User: How can a binder grip a site where alanine and glycine offer little side chain to hold, and exposed backbone and glutamates need polar partners? The target is an Spx/MgsR family transcriptional regulator from Idiomarinaceae.

Target sequence: MSIVVFGIKNCDTVRKALKWLKEHDVDYQFEDLKTVQLAAGTIEHWVNAVGVDILINKRGTTWRKLPDDDKGELTLPRTVHLIQSHPTLLKRPVVVKNGELTVGFNEAEWQERFSA

Starting 70-residue minibinder: QASPAERREVLRRALEAGRHSEVYRDKLPPGAAEEFTRDFERYAAEKGLPYHEFNMYQFLDQWVARLAAR

Structure prediction before any mutation:
Amino acid sequence: MSIVVFGIKNCDTVRKALKWLKEHDVDYQFEDLKTVQLAAGTIEHWVNAVGVDILINKRGTTWRKLPDDDKGELTLPRTVHLIQSHPTLLKRPVVVKNGELTVGFNEAEWQERFSA
Amino acid sequence: QASPAERREVLRRALEAGRHSEVYRDKLPPGAAEEFTRDFERYAAEKGLPYHEFNMYQFLDQWVARLAAR
């Protein structure tokens, strides 16, 4: 069984999620989005699994500061470029459990997802 | 640590995804599966990496770049 958590350590939601996993004795690997340099194929998989609307935060400072040329339609090539260049665009945490992906932290949903 | 069978299954799923991938499918030559498997197994063993789809995609990206440079 594999569980990988992608996030930014300074993010309150990510800290809550990691604390929850530890309190429930869930083993996980943490990957820092600011350093991991996600491969294009990883981003493609995530887009195919949940869609760009779930994955990309268009309400944050990172999105607002993008050049207008970068804010067009989020095709797969554009999405790969944006995330690789600006990983803070990703909503977080992204959690992959046995190949299945969720975005965000919800305690009730996580109780069901990680309960034996 | 994943069993040998679990490792093979994760690897098989990653290669199948790569063959259908918009990003990688046109960059994978004939015989790519066998060559990739050998190279990833050596890389993972040397680095002590678990066989996650994430680690395989990260390695695949570098591996495809090396092929293009040959």

Expert: The starting design uses a loop to hydrogen-bond to target Gly41 and Glu44, and its third helix to cover target Phe6 and the stretch around Ala39. All structures and outcomes here come from prediction, with no experiment behind them.

User: What do Pro50Ser and Asp61Glu do to the binder?

Expert: They are strongly disfavored by the calculation. Loop residue Pro50 has no lasting target contact, while Asp61, in the third helix, rests on target Ala39. The variant has no reliable placement, and these contacts do not explain why.

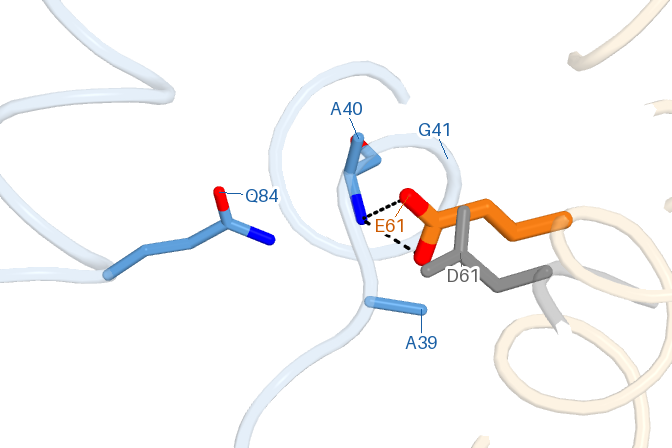
Asp61Glu, with the old side chain gray, the new one orange, and target residues including Ala39 and Gly41 blue. The close-ups each come from a single predicted structure, whose polar contacts are dashed; only those that persist from model to model count as bonds in the text.

User: And Ser21Arg with Gln58Phe?

Expert: Predicted affinity is far lower, with no dependable complex. Ser21 originally hydrogen-bonds to target Glu44, and Gln58 to target Thr42 and the backbone of Gln37 and Ala39. Phenylalanine cannot replace those amide bonds, a plausible cost.

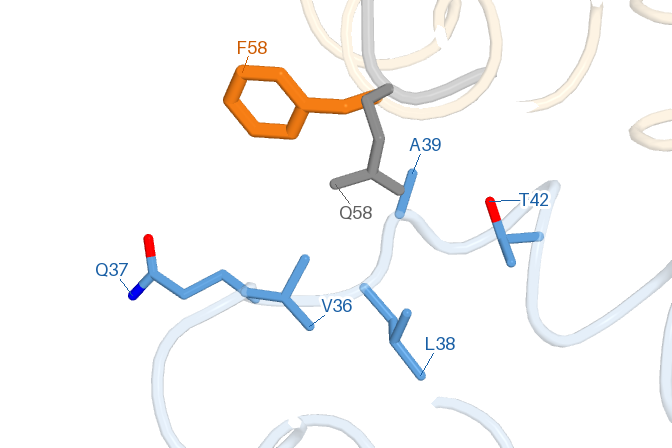
Gln58Phe overlaid on the earlier pose, near target Gln37, Ala39 and Thr42.

User: What about Gln58Trp with Asp61Tyr?

Expert: The predicted effect is strongly negative, and the docking becomes uncertain. Both original residues touch target Ala39. Two large rings may crowd that spot, and tryptophan cannot both donate and accept hydrogen bonds as glutamine does.

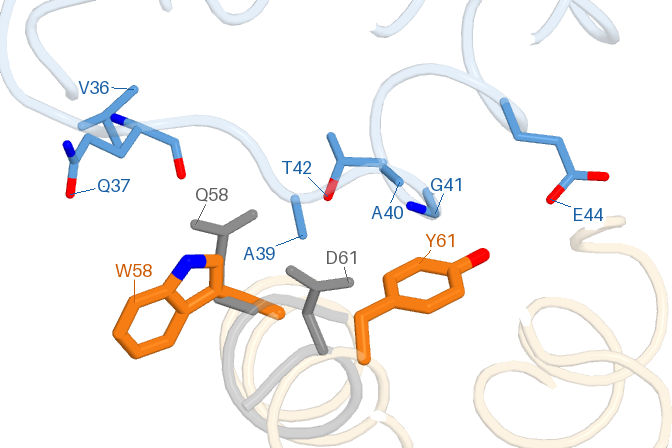
Gln58Trp and Asp61Tyr overlaid on the earlier pose, around target Ala39 and Thr42.

User: How do Tyr24Gln and Phe54Tyr fare?

Expert: They are computed to be highly unfavorable, leaving no trustworthy pose. Tyr24 lies against target Gly41 and bonds to its backbone, while Phe54 nestles among target Phe6, Glu31 and Thr42. Either losing the first ring or adding a hydroxyl to the second could be responsible.

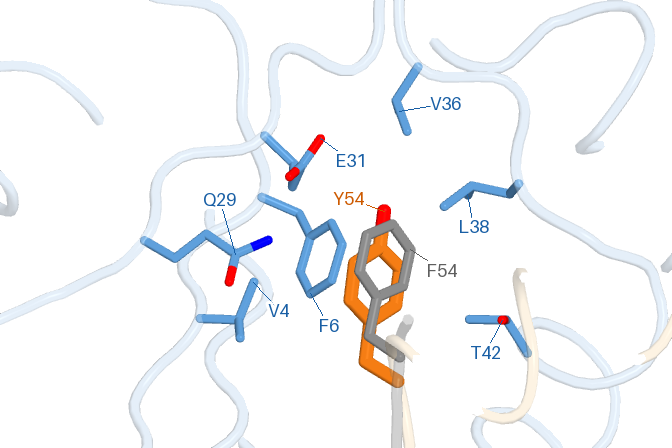
Phe54Tyr beside target Phe6, Glu31 and Thr42.

User: What happens with His52Ile and Tyr57Phe?

Expert: The pair is predicted to improve binding and becomes the current lead. Loop position 52 trades contact with target Ser2 for glancing touches on Ser2, Val4 and Gln29. Phe57 keeps target Gly41 and adds Thr42, so the ring may settle better without its hydroxyl, though neither mutation is tested alone.

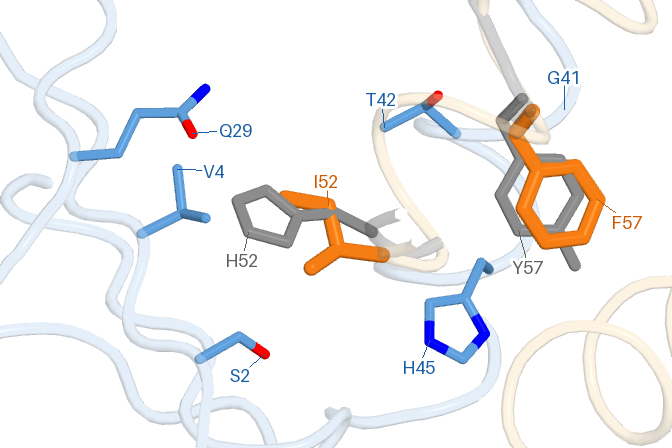
Tyr57Phe and His52Ile with target Ser2, Val4, Gly41 and Thr42.

User: On that lead, what about Val23Trp and Asp61Glu?

Expert: Predicted affinity is lower. Trp23 retains valine's contacts with target Ala40 and Glu44 and reaches Leu76, Pro77 and Val80, while Glu61 still meets target Ala39. Binder Phe54 gains target Leu38, but binder Glu22 loses Leu76. The bulky ring may disturb its loop despite touching more surface.

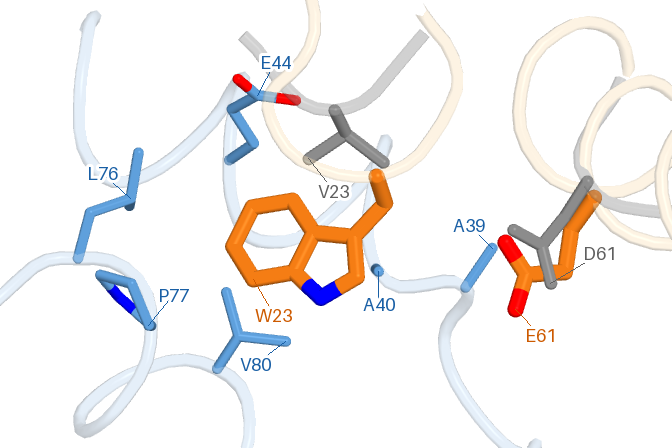
Val23Trp and Asp61Glu with target Ala39, Glu44 and Leu76.

User: And Tyr24Phe with Glu53Asn?

Expert: The calculation strongly disfavors them and finds no convincing arrangement. Glu53 only grazes target Gly99, whereas Tyr24 bonds to the target's Gly41 backbone, so the missing hydroxyl is the likelier cause.

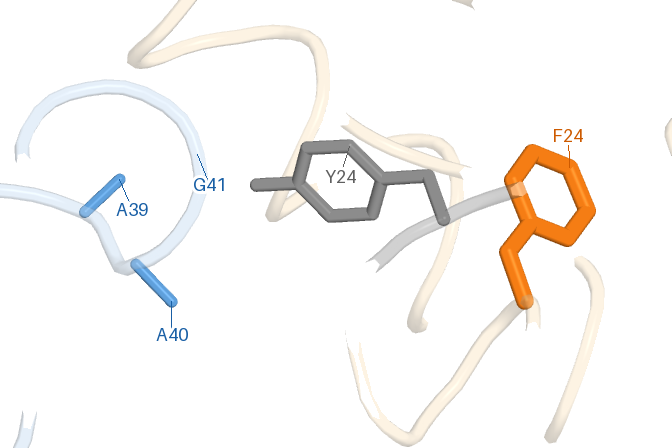
Tyr24Phe beside target Ala39, Ala40 and Gly41.

User: What comes of Pro50Arg and Glu53Leu?

Expert: The predicted effect is positive, and both join the current lead. Where proline only brushes target Gln29, the longer, polar arginine lies against it and forms a hydrogen bond. Leu53, like the glutamate, hardly reaches target Gly99. The new bond may help, but the contributions cannot be separated.

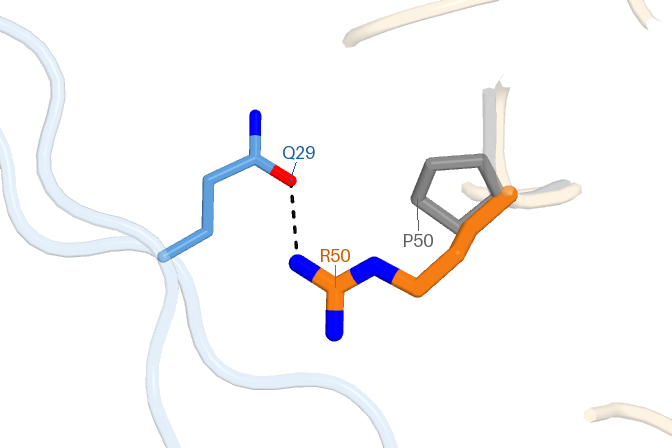
Pro50Arg beside target Gln29.

User: How about Tyr24Glu and Leu53Phe?

Expert: They are predicted to impair binding severely, and the binder's position is unresolved. Leu53 is marginal at the interface, so suspicion falls on glutamate, which removes the ring covering target Gly41 and brings negative charge toward an acidic helix.

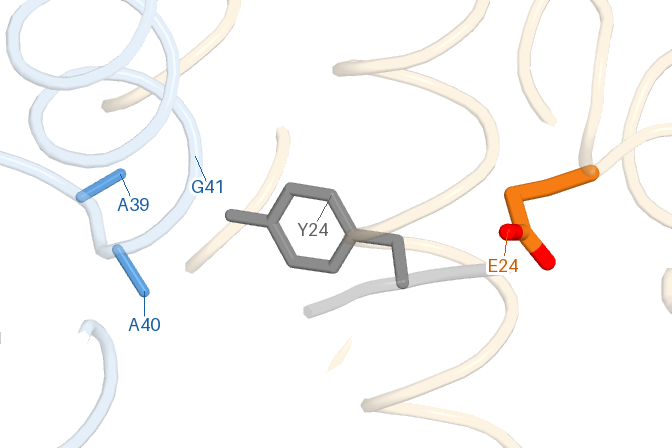
Tyr24Glu overlaid on the earlier pose, near target Ala40 and Gly41.

User: What do Val23Thr and Phe54His do?

Expert: Predicted affinity is much lower. Thr23 gains hydrogen bonds to target Glu44, but His54 loses phenylalanine's contacts with target Phe6, Glu31, Val36 and Thr42. The binder shifts, separating its Phe57 from target His45 and its Gln58 from target Leu38. Histidine is probably too polar for this patch.

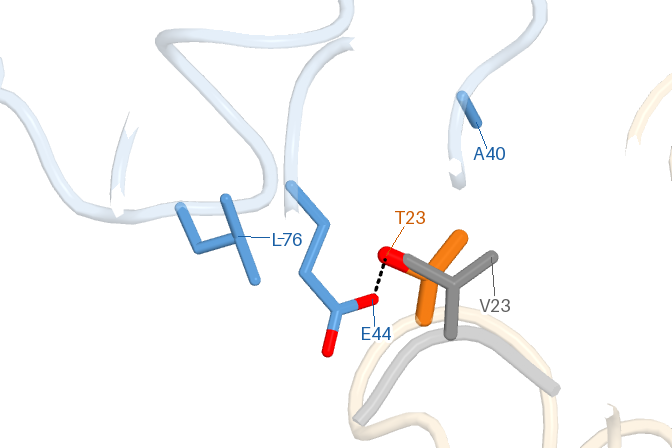
Val23Thr with target Ala40, Glu44 and Leu76.

User: And Glu22Asp with Phe54Ser?

Expert: This variant is computed to be very unfavorable and cannot be placed reliably. Serine is presumably too small to fill phenylalanine's space. Glu22 bonds through its backbone to target Glu44 and leans on Leu76, so shortening it may also cost something.

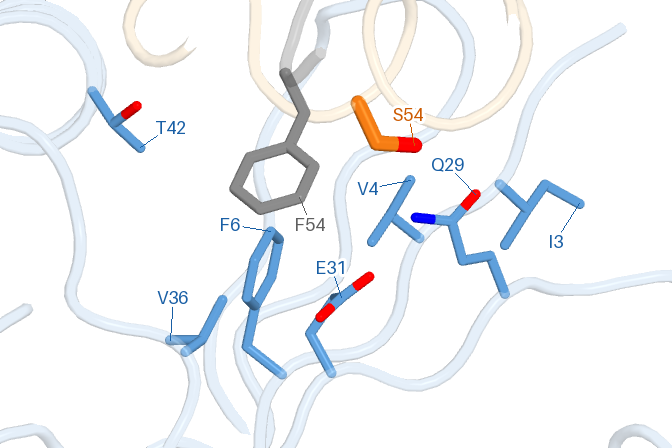
Phe54Ser overlaid on the earlier pose, among target Phe6, Glu31, Val36 and Thr42.

User: What about Leu15Glu and Thr37Ala?

Expert: The predicted effect is large and negative. These positions, in the first and second helices, make no steady target contact before or after. Elsewhere, binder Arg50 swaps its bond to target Gln29 for a salt bridge with Asp27. The contacts offer no clear explanation, though the binder's own packing may suffer.

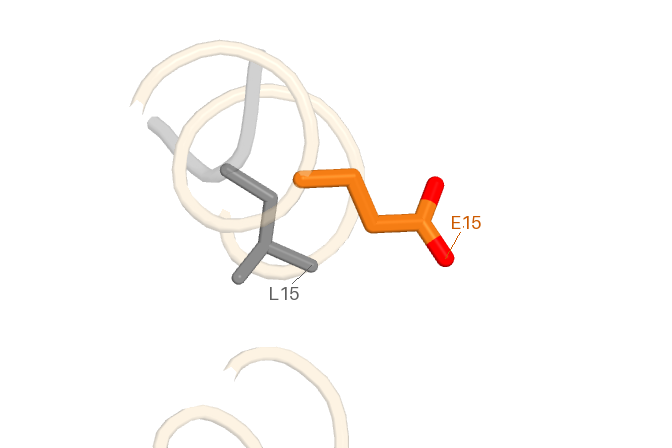
Leu15Glu with the old binder overlaid on the new pose and no target residue close enough to draw.

User: How do Tyr24Arg and Phe57Tyr compare with the lead?

Expert: They are heavily disfavored by the calculation, with no credible docking. Both of the lead's rings cover target Gly41. Since the starting design docks with Tyr57, the flexible, charged arginine at 24 seems the greater problem.

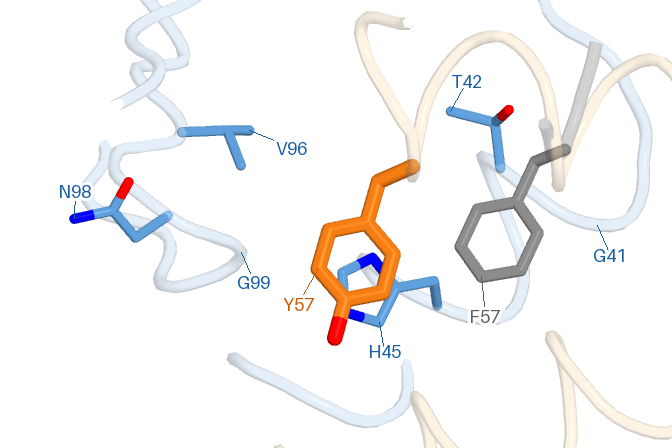
Phe57Tyr overlaid on the earlier pose, near target Gly41, Thr42 and His45.

User: And Phe57Trp with Asp61Trp?

Expert: Predicted affinity falls sharply, and no clear complex emerges. Phe57 fits against target Gly41, Thr42 and His45, and Asp61 against target Ala39. Two indoles a helical turn apart may be too bulky for such a close approach.

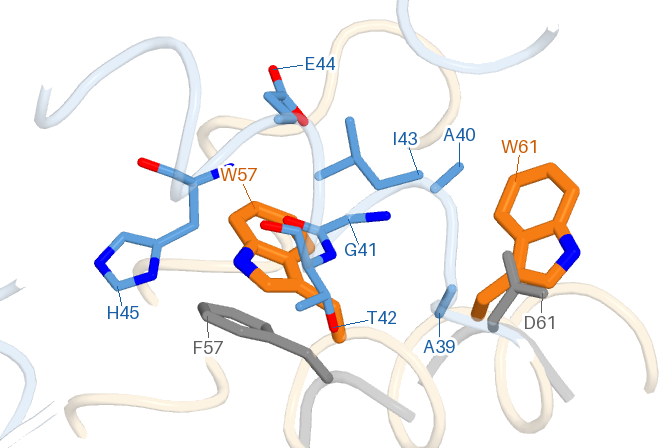
Phe57Trp and Asp61Trp overlaid on the earlier pose, along target Ala39 to His45.

User: What follows from Val23Ala and Lys47Arg?

Expert: This variant is favored by the calculation and becomes the current lead. Position 23 exchanges packing against target Ala40 and Glu44 for a backbone hydrogen bond to Glu44, perhaps because a smaller side chain lets the loop approach. Binder Glu22 no longer sits near that like charge, although binder Arg50 loses its bond to target Gln29. Position 47 stays off the interface but could contribute indirectly.

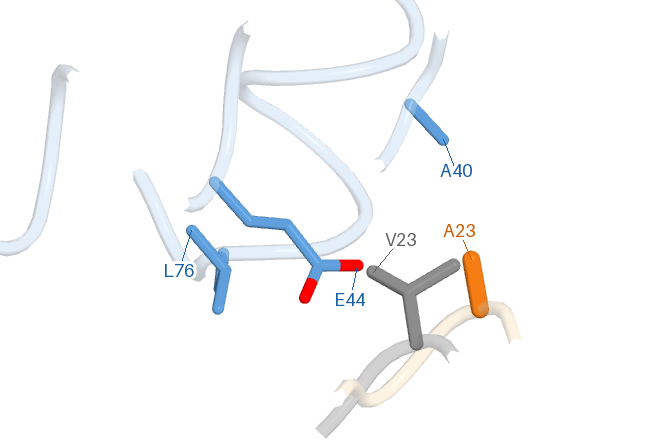
Val23Ala with target Ala40, Glu44 and Leu76.

User: What about Ser21Tyr and Glu22Phe?

Expert: They are predicted to impair binding greatly, leaving the pose in doubt. Both original residues hydrogen-bond to target Glu44, and adjacent aromatic rings may keep the loop from closing around that carboxylate.

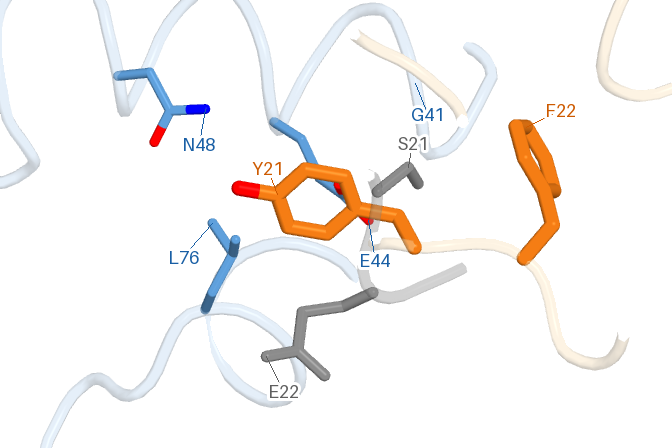
Ser21Tyr and Glu22Phe overlaid on the earlier pose, near target Glu44 and Leu76.

User: And Arg50Leu with Phe57Asn?

Expert: The pair is computed to be strongly unfavorable, with no settled placement. Leucine cannot reproduce arginine's hydrogen bond, now to the target's Met1 backbone, and asparagine lacks the broad face that covers target Gly41, Thr42 and His45. Either loss could matter.

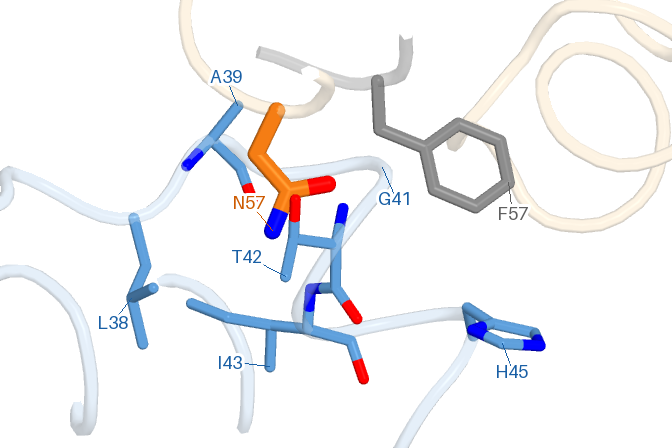
Phe57Asn overlaid on the earlier pose, beside target Gly41, Thr42 and His45.

User: How do Ala23Ile and Ile52Asn fare?

Expert: Predicted affinity is far lower. Ile23 touches target Ala40, Glu44 and Leu76 but loses alanine's backbone bond, and binder Glu22 again approaches the charge of target Glu44. Asn52 replaces faint contacts with hydrogen bonds to target Ser2 and Gln29. Bulk at 23 may be costly, or those new bonds may not repay the water they displace.

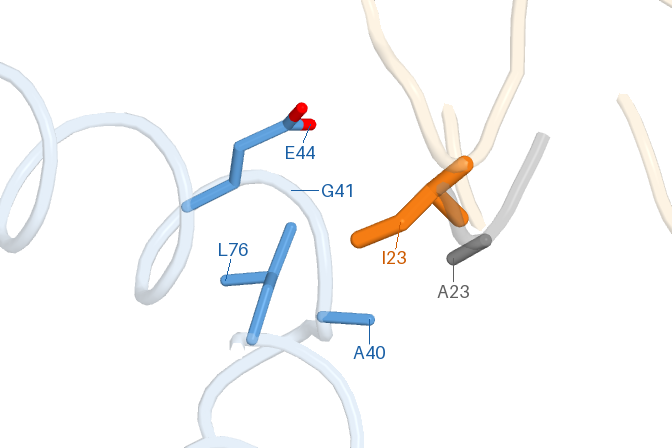
Ala23Ile with target Ala40, Glu44 and Leu76.

User: Which design is best overall?

Expert: The lead carrying Val23Ala, Lys47Arg, Pro50Arg, His52Ile, Glu53Leu and Tyr57Phe. Its interface is confidently modelled, and its predicted affinity is far higher than the starting design's.

Final sequence: QASPAERREVLRRALEAGRHSEAYRDKLPPGAAEEFTRDFERYAAERGLRYILFNMFQFLDQWVARLAAR

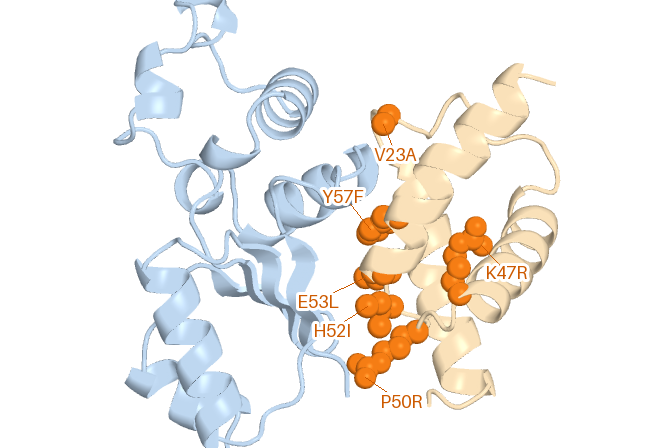
The final complex, with the target pale blue, the binder pale orange and side chains that differ from the start as orange spheres.

User: So what does this target want from a binder?

Expert: Because the mutations come in pairs, preferences at single positions are inferences. In the binder's loop, the predictions favor Ser21 and a small residue at 23, letting the serine and the backbone of 22 and 23 bond to target Glu44. At 24 they favor tyrosine, with both ring and hydroxyl engaging target Gly41.

On the third helix, they favor phenylalanine at 54 against target Phe6 and Val36, phenylalanine at 57 over target Gly41 and Thr42, glutamine at 58 to pair with exposed target backbone, and compact aspartate at 61. Binder Arg50 offers a hydrogen bond at the edge.

The predictions argue against bulky residues at binder positions 21 to 23, 58 and 61, polar replacements for either phenylalanine, and assuming that extra contacts mean a better fit or that positions away from the interface are free to change.